The target is a DUF6894 domain-containing protein from Bradyrhizobium.

Target sequence: MPRYYFDLKDGNGTTPDEEGLDLRDLDAAQDEAARSLGGMAHDAVATLSGSGAEQMEIEVRDDAGPVMTVRFSFAISRNKVS

Starting binder sequence: LRLTFRFRFELTPANGGPAKVVERTYVVEDGRNLTEGEAHRFRVESHDRVLAEFLAEAARIARPN

Folding the sequences together gives this model.
């Protein structure tokens, strides 16, 4: 099974995945990246209040290099009337 | 007071294939009426909905014809 690595990039910088996961194919890696990003995005949304923005991404790599990137962004904008 | 919540998920293949994007915008016309708990619940529930749409879209593009 190919091994895929899921590097996190966010406001704190890059957290390389040194362990990786053995997954059946690219479809499985895409699923894993999307689910993993979704979980982290949930935590960011739950924590952010007022106005602001969050951005994060997972870059998926295999032994040959980058395969795909999944990205999340979230923003709260406040506009006053008057 | 108007609050706008924007959520965006994107998947971009490294091989130059087409990117897939799910983006949703939610507007609350009088955000000062929301308690902290209500605002928290609203953005978490909205996120979960957008995430579900993204996961479904990602699954479709993971299945080449």
């Amino acid at each position: 099974m190919p091994r895929y690595y899921f590097d996190l990039k966010d406001g704190n910088g890059t957290t390389p995945d040194e362990e990786g996961l053995d997954l059946r194919d690219l479809d499985a890696a895409q699923d894993e990246a999307a689910r993993s990003l979704g979980g982290m995005a949930h935590d960011a949304v739950a924590t952010l209040s007022g106005s602001g923005a969050e951005q994060m991404e997972i870059e998926v790599r295999d032994d040959a290099g980058p395969v795909m990137t999944v990205r999340f962004s979230f923003a709260i904008s406040r506009n006053k009337v008057s | 007071l108007r609050l706008t919540f924007r959520f965006r998920f994107e998947l971009t293949p490294a091989n130059g294939g087409p990117a897939k994007v799910v983006e949703r915008t939610y507007v609350v016309e009088d955000g000062r009426n929301l308690t902290e708990g209500e605002a928290h619940r609203f953005r978490v529930e909205s996120h979960d909905r957008v995430l579900a749409e993204f996961l479904a879209e990602a699954a479709r593009i993971a299945r080449p014809n």

Every structure and every effect on binding here is a computed prediction, presumably a reasonable guess, and none has been measured.

The binder's helix residue L51 rests against the target's G38. Compare the L51A variant with the starting design: which binds more tightly? The variant does, by prediction, and it becomes the incumbent, the design on which further mutations are made. A51 only grazes target F72, but binder H47 now reaches target F74, and binder L55 reaches target L37. Removing bulk may let the helix settle more snugly.

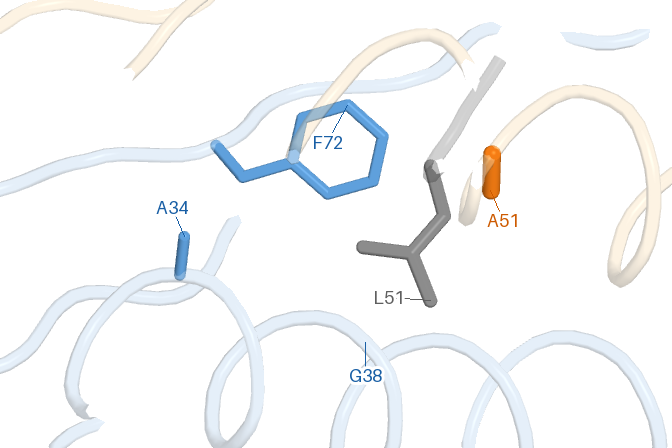
L51A beside target A34, G38 and F72, with the old side chain gray, the new one orange and target residues blue. Throughout, dashed lines are the polar contacts of just the one model drawn; some don't hold up in repeat predictions, and the text doesn't count them.

Would H47F with R63K make the binder better? Its helix residue H47 touches target A41, V45 and F74, while its loop residue R63 forms salt bridges with target D27 and D31. Probably, yes: predicted binding improves, and both mutations are kept. F47 adds target I76 to the histidine's contacts, and K63 touches target D27 and Q30 but forms a salt bridge only with D31. Phenylalanine plausibly suits the nonpolar patch better than histidine, though this trial cannot divide the credit.

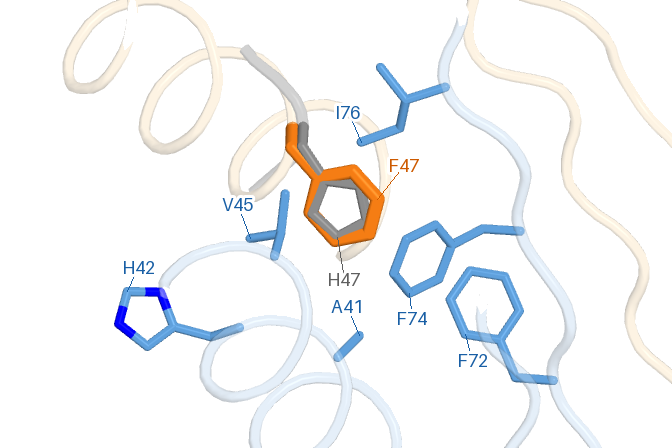
H47F among target A41, H42, V45, F72, F74 and I76.

On the binder's first strand, F9 contacts target V70. Can you tell whether F9Y affects binding? It seems to: modelled binding improves, and the mutation joins the incumbent. Y9 keeps V70, reaches target L37 and hydrogen-bonds to target Q30. The backbone of binder A62 also bonds to Q30, although binder K63 loses its salt bridge. Tyrosine probably helps by offering a polar partner to the glutamine while preserving the ring's packing.

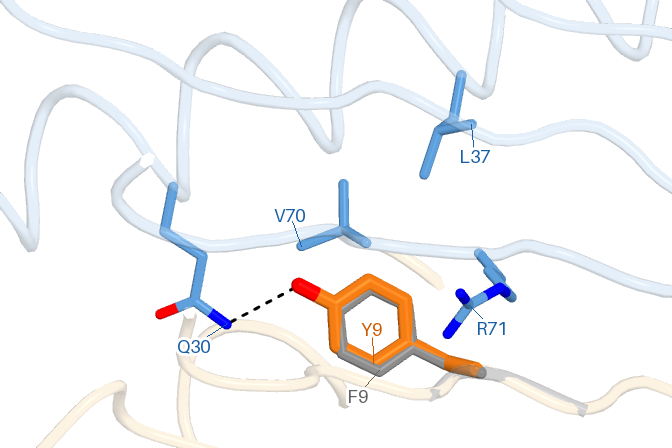
F9Y with target Q30, L37, V70 and R71.

Does a variant with L3T and K63H hold the target more tightly? The binder's strand residue L3 lies against target R78, and its K63 only brushes target D27 and Q30. Seemingly not; its predicted grip loosens, and the incumbent stays. H63 hydrogen-bonds to D27, but T3 makes little contact, and binder R43 ends up near the like-charged R78. Lost packing or repulsion could be responsible.

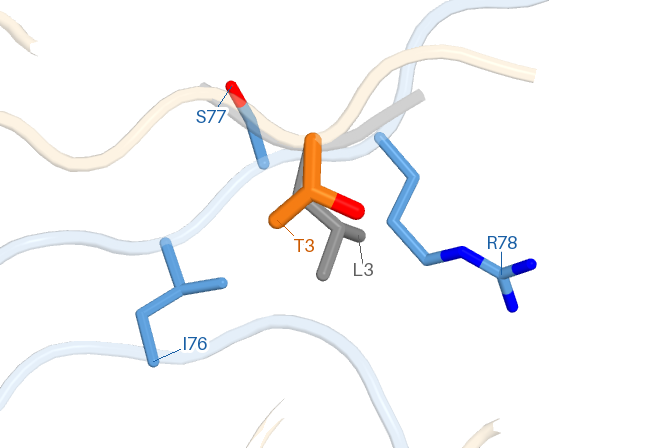
L3T next to target I76, S77 and R78.

The binder's strand residue R6 pairs its backbone with target A75 and hydrogen-bonds to target S77, while binder F47 sits among target A41, V45, F74 and I76. Which binds more tightly, the incumbent or a variant with R6N and F47Y? The incumbent is predicted to, by a wide margin. N6 keeps only the backbone pairing. Y47 bonds to the backbone of target G38 and trades F74 and I76 for target H42. The hydroxyl may draw the ring out of its nonpolar seat, though R6N could share the blame.

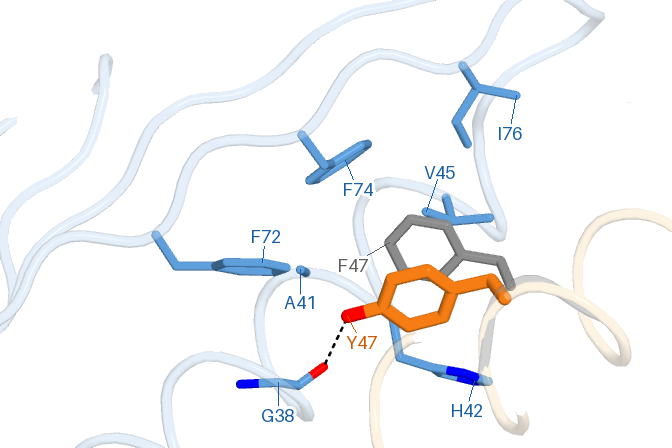
F47Y amid target G38, A41, H42, V45, F74 and I76.

Would L11I, at a strand position touching target Q30, M68 and V70, improve the binder? Probably not; predicted binding looks unchanged, and leucine stays. I11 touches the same residues, suggesting that either aliphatic shape fits here.

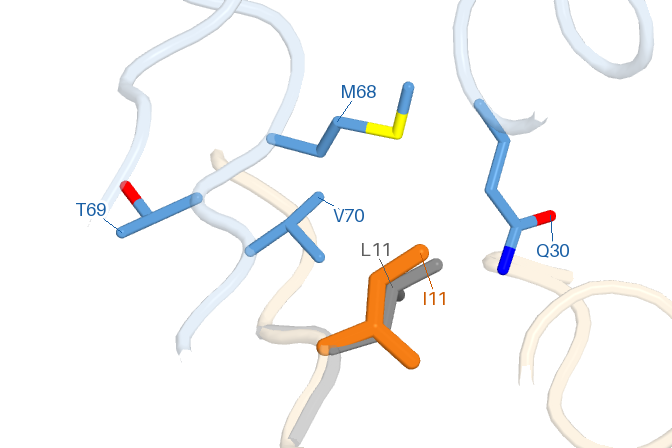
L11I against target Q30, M68, T69 and V70.

Does F47K, replacing the binder's ring amid target A41, V45, F74 and I76, affect binding? It seems to: computed binding weakens sharply, and the mutation is dropped. K47 hydrogen-bonds to the backbone of A41 but gives up the ring's packing. A flexible, charged side chain is probably a poor match for this greasy surface.

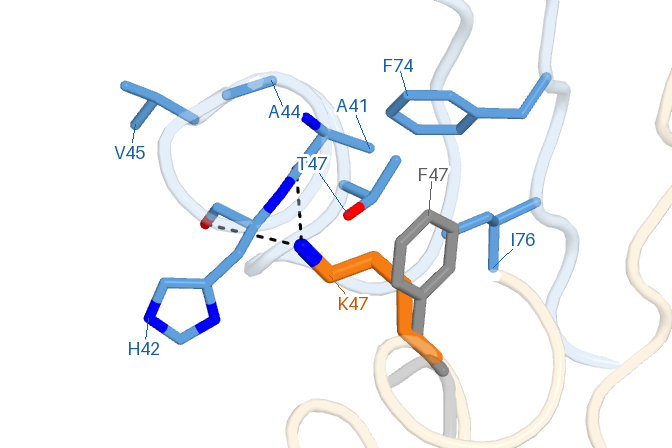
F47K with target A41, H42, V45, F74 and I76.

In the binder's loop after the helix, A62 hydrogen-bonds through its backbone to target Q30. Does the A62Q variant hold on more tightly? Seemingly not; its modelled grip is far looser, so alanine remains. Q62 merely skims Q30 and the bond is gone, even as binder K63 regains its salt bridge to target D31. The longer side chain may disturb how the loop sits.

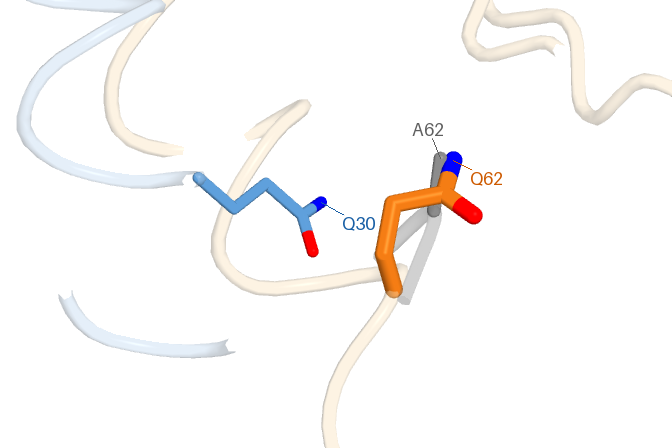
A62Q beside target Q30.

Binder T4 pairs its strand backbone with target S77 and hydrogen-bonds to target N79, and the binder's helix residue R43 touches target G50. Set a variant with T4V and R43S against the incumbent: which binds more tightly? Neither; the predictions look equivalent, and the incumbent stands. V4 keeps the pairing without the N79 bond, S43 hardly reaches the target, and binder E36 gains a salt bridge with target R78. The lost contacts may be minor, or offset by the new one.

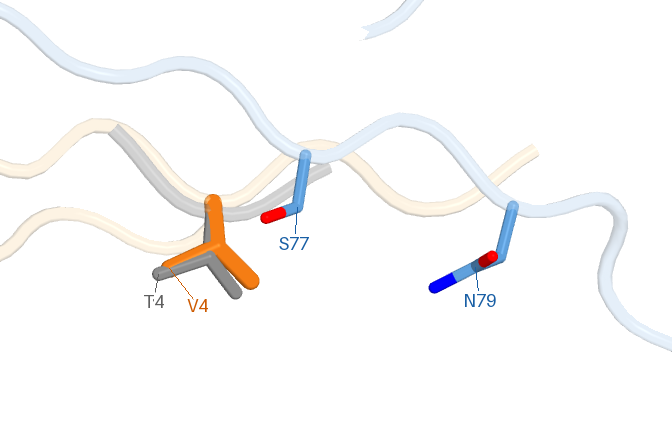
T4V near target S77 and N79.

The binder's strand residue T12 pairs with the backbone of target T69 and hydrogen-bonds to target R71. Would T12D make a better binder? Probably not; it looks unchanged in the prediction and is not kept. D12 retains the pairing and forms a salt bridge with R71. Such a bridge may gain little over the hydrogen bond it replaces, since charged groups must shed water to meet.

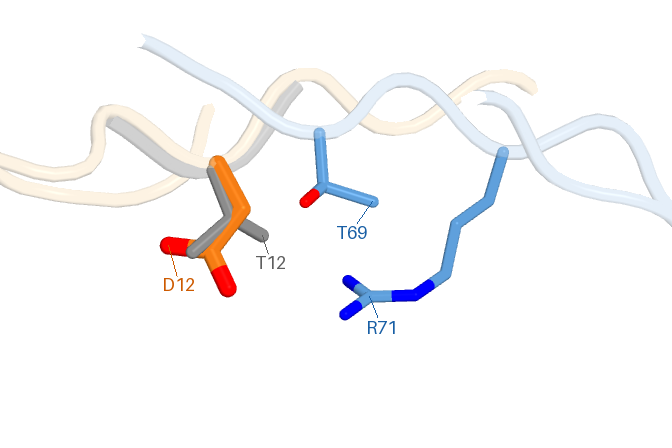
T12D with target T69 and R71.

What about T12I, which removes the binder hydroxyl available to target R71: does it affect binding? It doesn't appear to in the prediction, so threonine stays. I12 loses the R71 bond but leans against target T69 and keeps its backbone pairing. With threonine, aspartate and isoleucine faring alike, the backbone is probably what matters here.

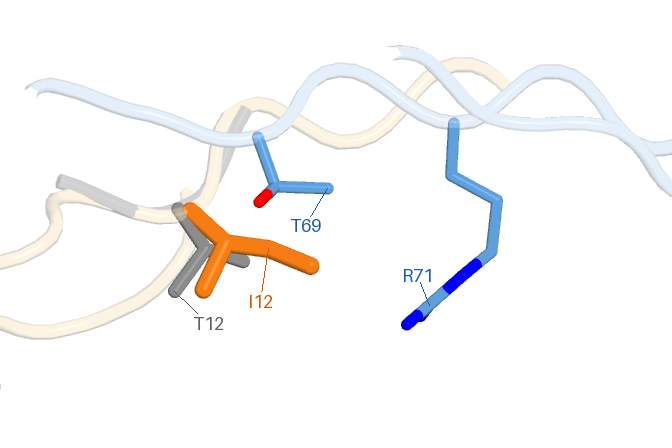
T12I with target T69 and R71.

The binder's strand residue F5 touches target I76, and its A62 backbone bonds to target Q30. Does a variant with F5W and A62I grip more tightly? Seemingly not; predicted binding is much weaker, and both are discarded. I62 keeps the bond. W5 spreads onto target V45 and F74, while binder F47 loses I76. Tryptophan may crowd F47, or position 62 may again resist a larger residue; the trial does not separate these effects.

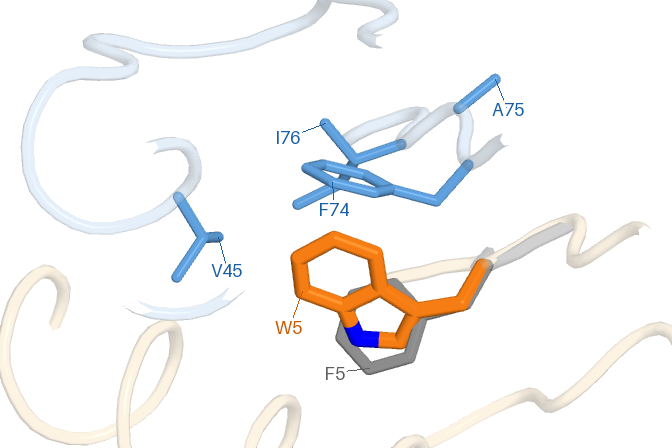
F5W among target V45, F74, A75 and I76.

F47N puts a small amide where the binder's ring meets target A41, V45, F74 and I76. Which binds more tightly, variant or incumbent? The incumbent, by a large predicted margin. N47 retains only V45, and binder Y9 loses its bond to target Q30. Together with the lysine and tyrosine results, this suggests that the site needs nonpolar bulk without a polar tip.

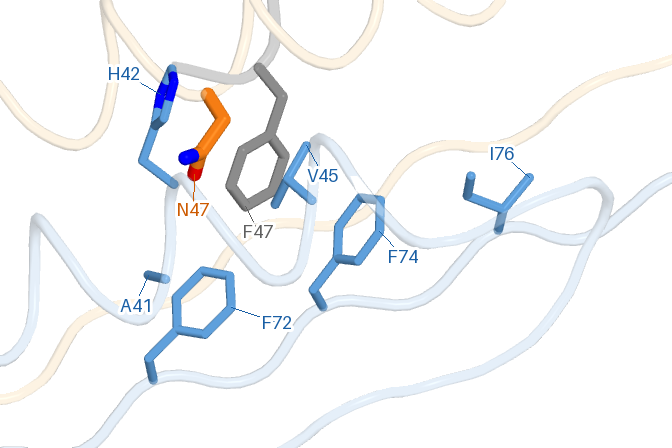
F47N amid target A41, H42, V45, F72, F74 and I76.

Would F54W, enlarging a helix side chain that rests on target F72, make the binder better? Probably not; computed binding is about the same, and phenylalanine stays. W54 still rests on F72, so the larger ring seems to fit without finding a new partner.

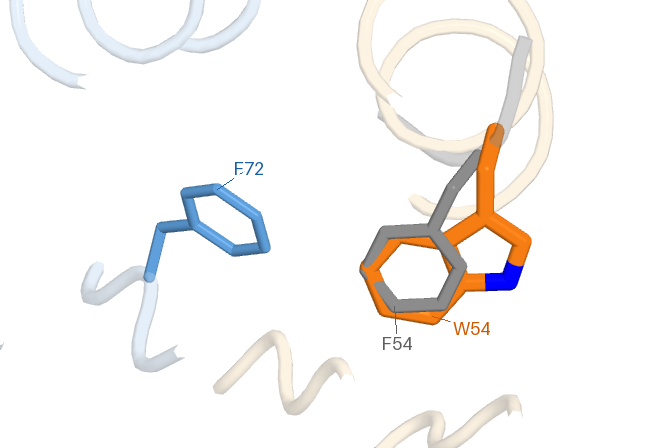
F54W against target F72.

Binder Y9 hydrogen-bonds to target Q30 and lies against target L37 and V70. Can you tell whether Y9S changes binding? It seems to: predicted binding weakens, and tyrosine is retained. S9 has only faint contact with target V70 and R71, and binder A62 also loses its bond to Q30. A hydroxyl apparently needs the ring's reach and packing to be useful here.

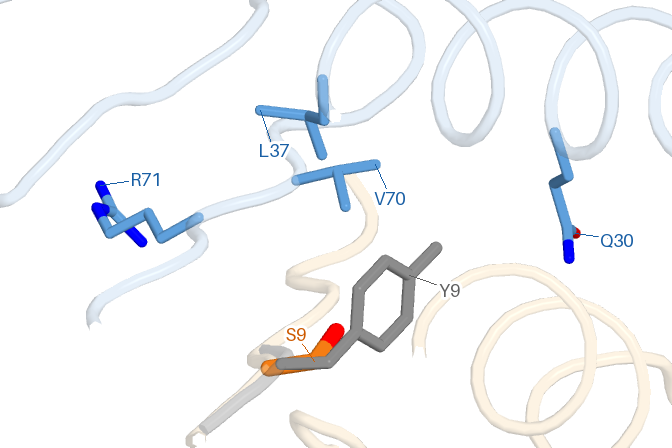
Y9S with target Q30, L37, V70 and R71.

On the binder's helix, F54 and L55 both touch target F72, and L55 also meets target L37. Does a variant with F54I and L55M hold on more tightly? Seemingly not; its modelled hold is far weaker, and neither is kept. I54 scarcely reaches F72, M55 exchanges L37 for target A34, and binder Y9 loses its Q30 bond and L37 contact on the target. The pair probably upsets the packing shared by helix and strand.

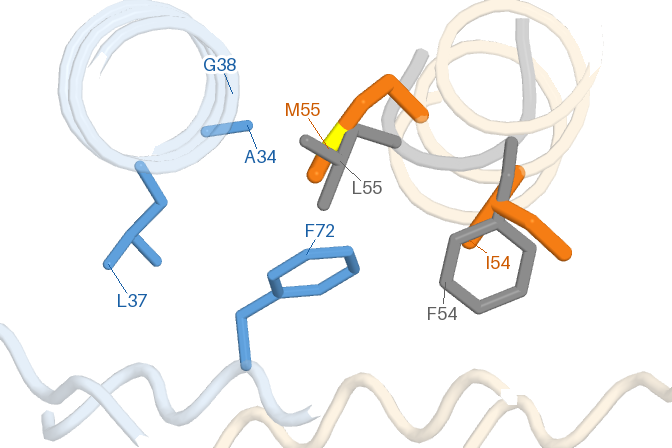
F54I and L55M near target A34, L37, G38 and F72.

The binder's helix residue D48 touches and hydrogen-bonds to target H42, while its K63 lightly brushes target D27 and Q30. Compare a variant carrying D48E and K63F with the incumbent: which binds more tightly? The incumbent is expected to, by far. E48 all but loses H42, while F63 settles against target L26 and Q30. Glutamate may be too long for the histidine bond, or the new ring may displace the loop.

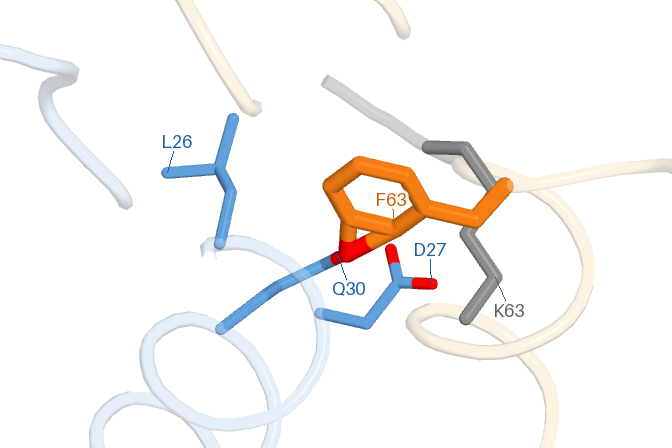
K63F beside target L26, D27 and Q30.

The binder's strand residue R8 pairs with target S73 through its backbone. Would R8Y be an improvement? Probably not; predicted binding is similar, and arginine stays. Y8 keeps the pairing and adds side-chain contact with S73, but a small polar serine presumably offers a ring little to bury.

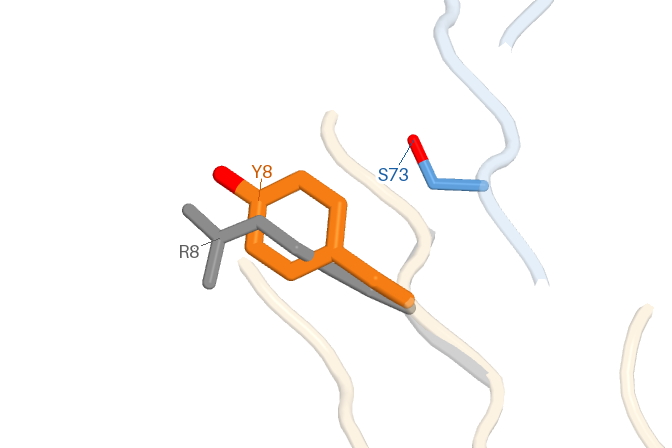
R8Y next to target S73.

Binder T4 bonds to target S77 and N79, and the binder's helix residue H40 touches target A46. Does a variant with T4L and H40V hold the target more tightly? Seemingly not; its predicted grip stays similar, and the incumbent is unchanged. L4 keeps only the backbone pairing with S77, and V40 has no lasting contact. Both original side chains therefore look dispensable.

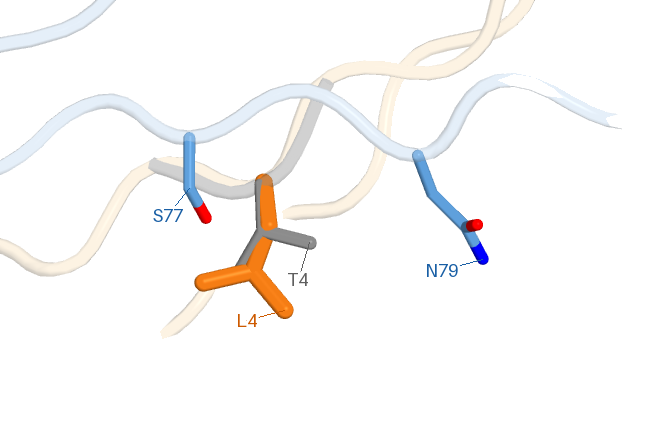
T4L near target S77 and N79.

The best design overall carries F9Y, H47F, L51A and R63K. It is predicted to bind far better than the starting design, with a confidently modelled interface.

Final binder sequence: LRLTFRFRYELTPANGGPAKVVERTYVVEDGRNLTEGEAHRFRVESFDRVAAEFLAEAARIAKPN

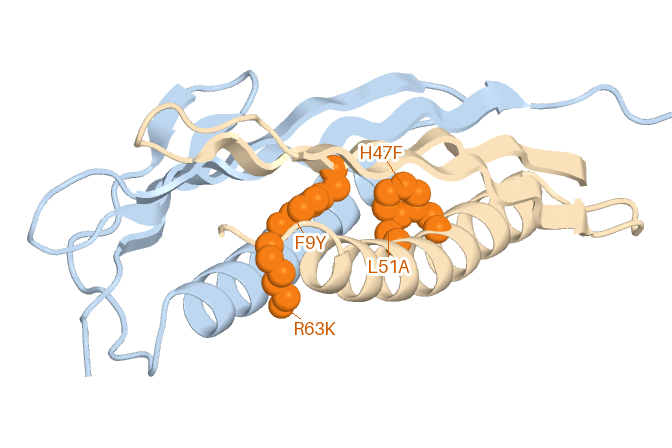
The final complex, with the target pale blue, the binder pale orange and the side chains that differ from the start as orange spheres.

The predictions favor a binder that pairs a strand with the target's backbone from V67 to N79 and lays a helix over the neighboring nonpolar surface. Binder positions 4, 8 and 12 seem to work mainly through their backbones and tolerate the replacements tried. Positions 5, 7, 9 and 11 supply packing: phenylalanines at 5 and 7, leucine or isoleucine at 11, and at 9 a tyrosine that also reaches target Q30.

On the binder's helix, the predictions favor phenylalanine at 47, against target A41, V45, F74 and I76, and a small residue at 51. Alanine is preferred at loop position 62. An aromatic at 54, leucine at 55 and aspartate at 48, facing target H42, also look worth keeping, though the losses there come from paired mutations. Avoid polar or charged groups at 47, a short side chain at 9 and extra bulk at 62. Added contacts alone are a poor guide, since several variants gain them with no gain in predicted binding.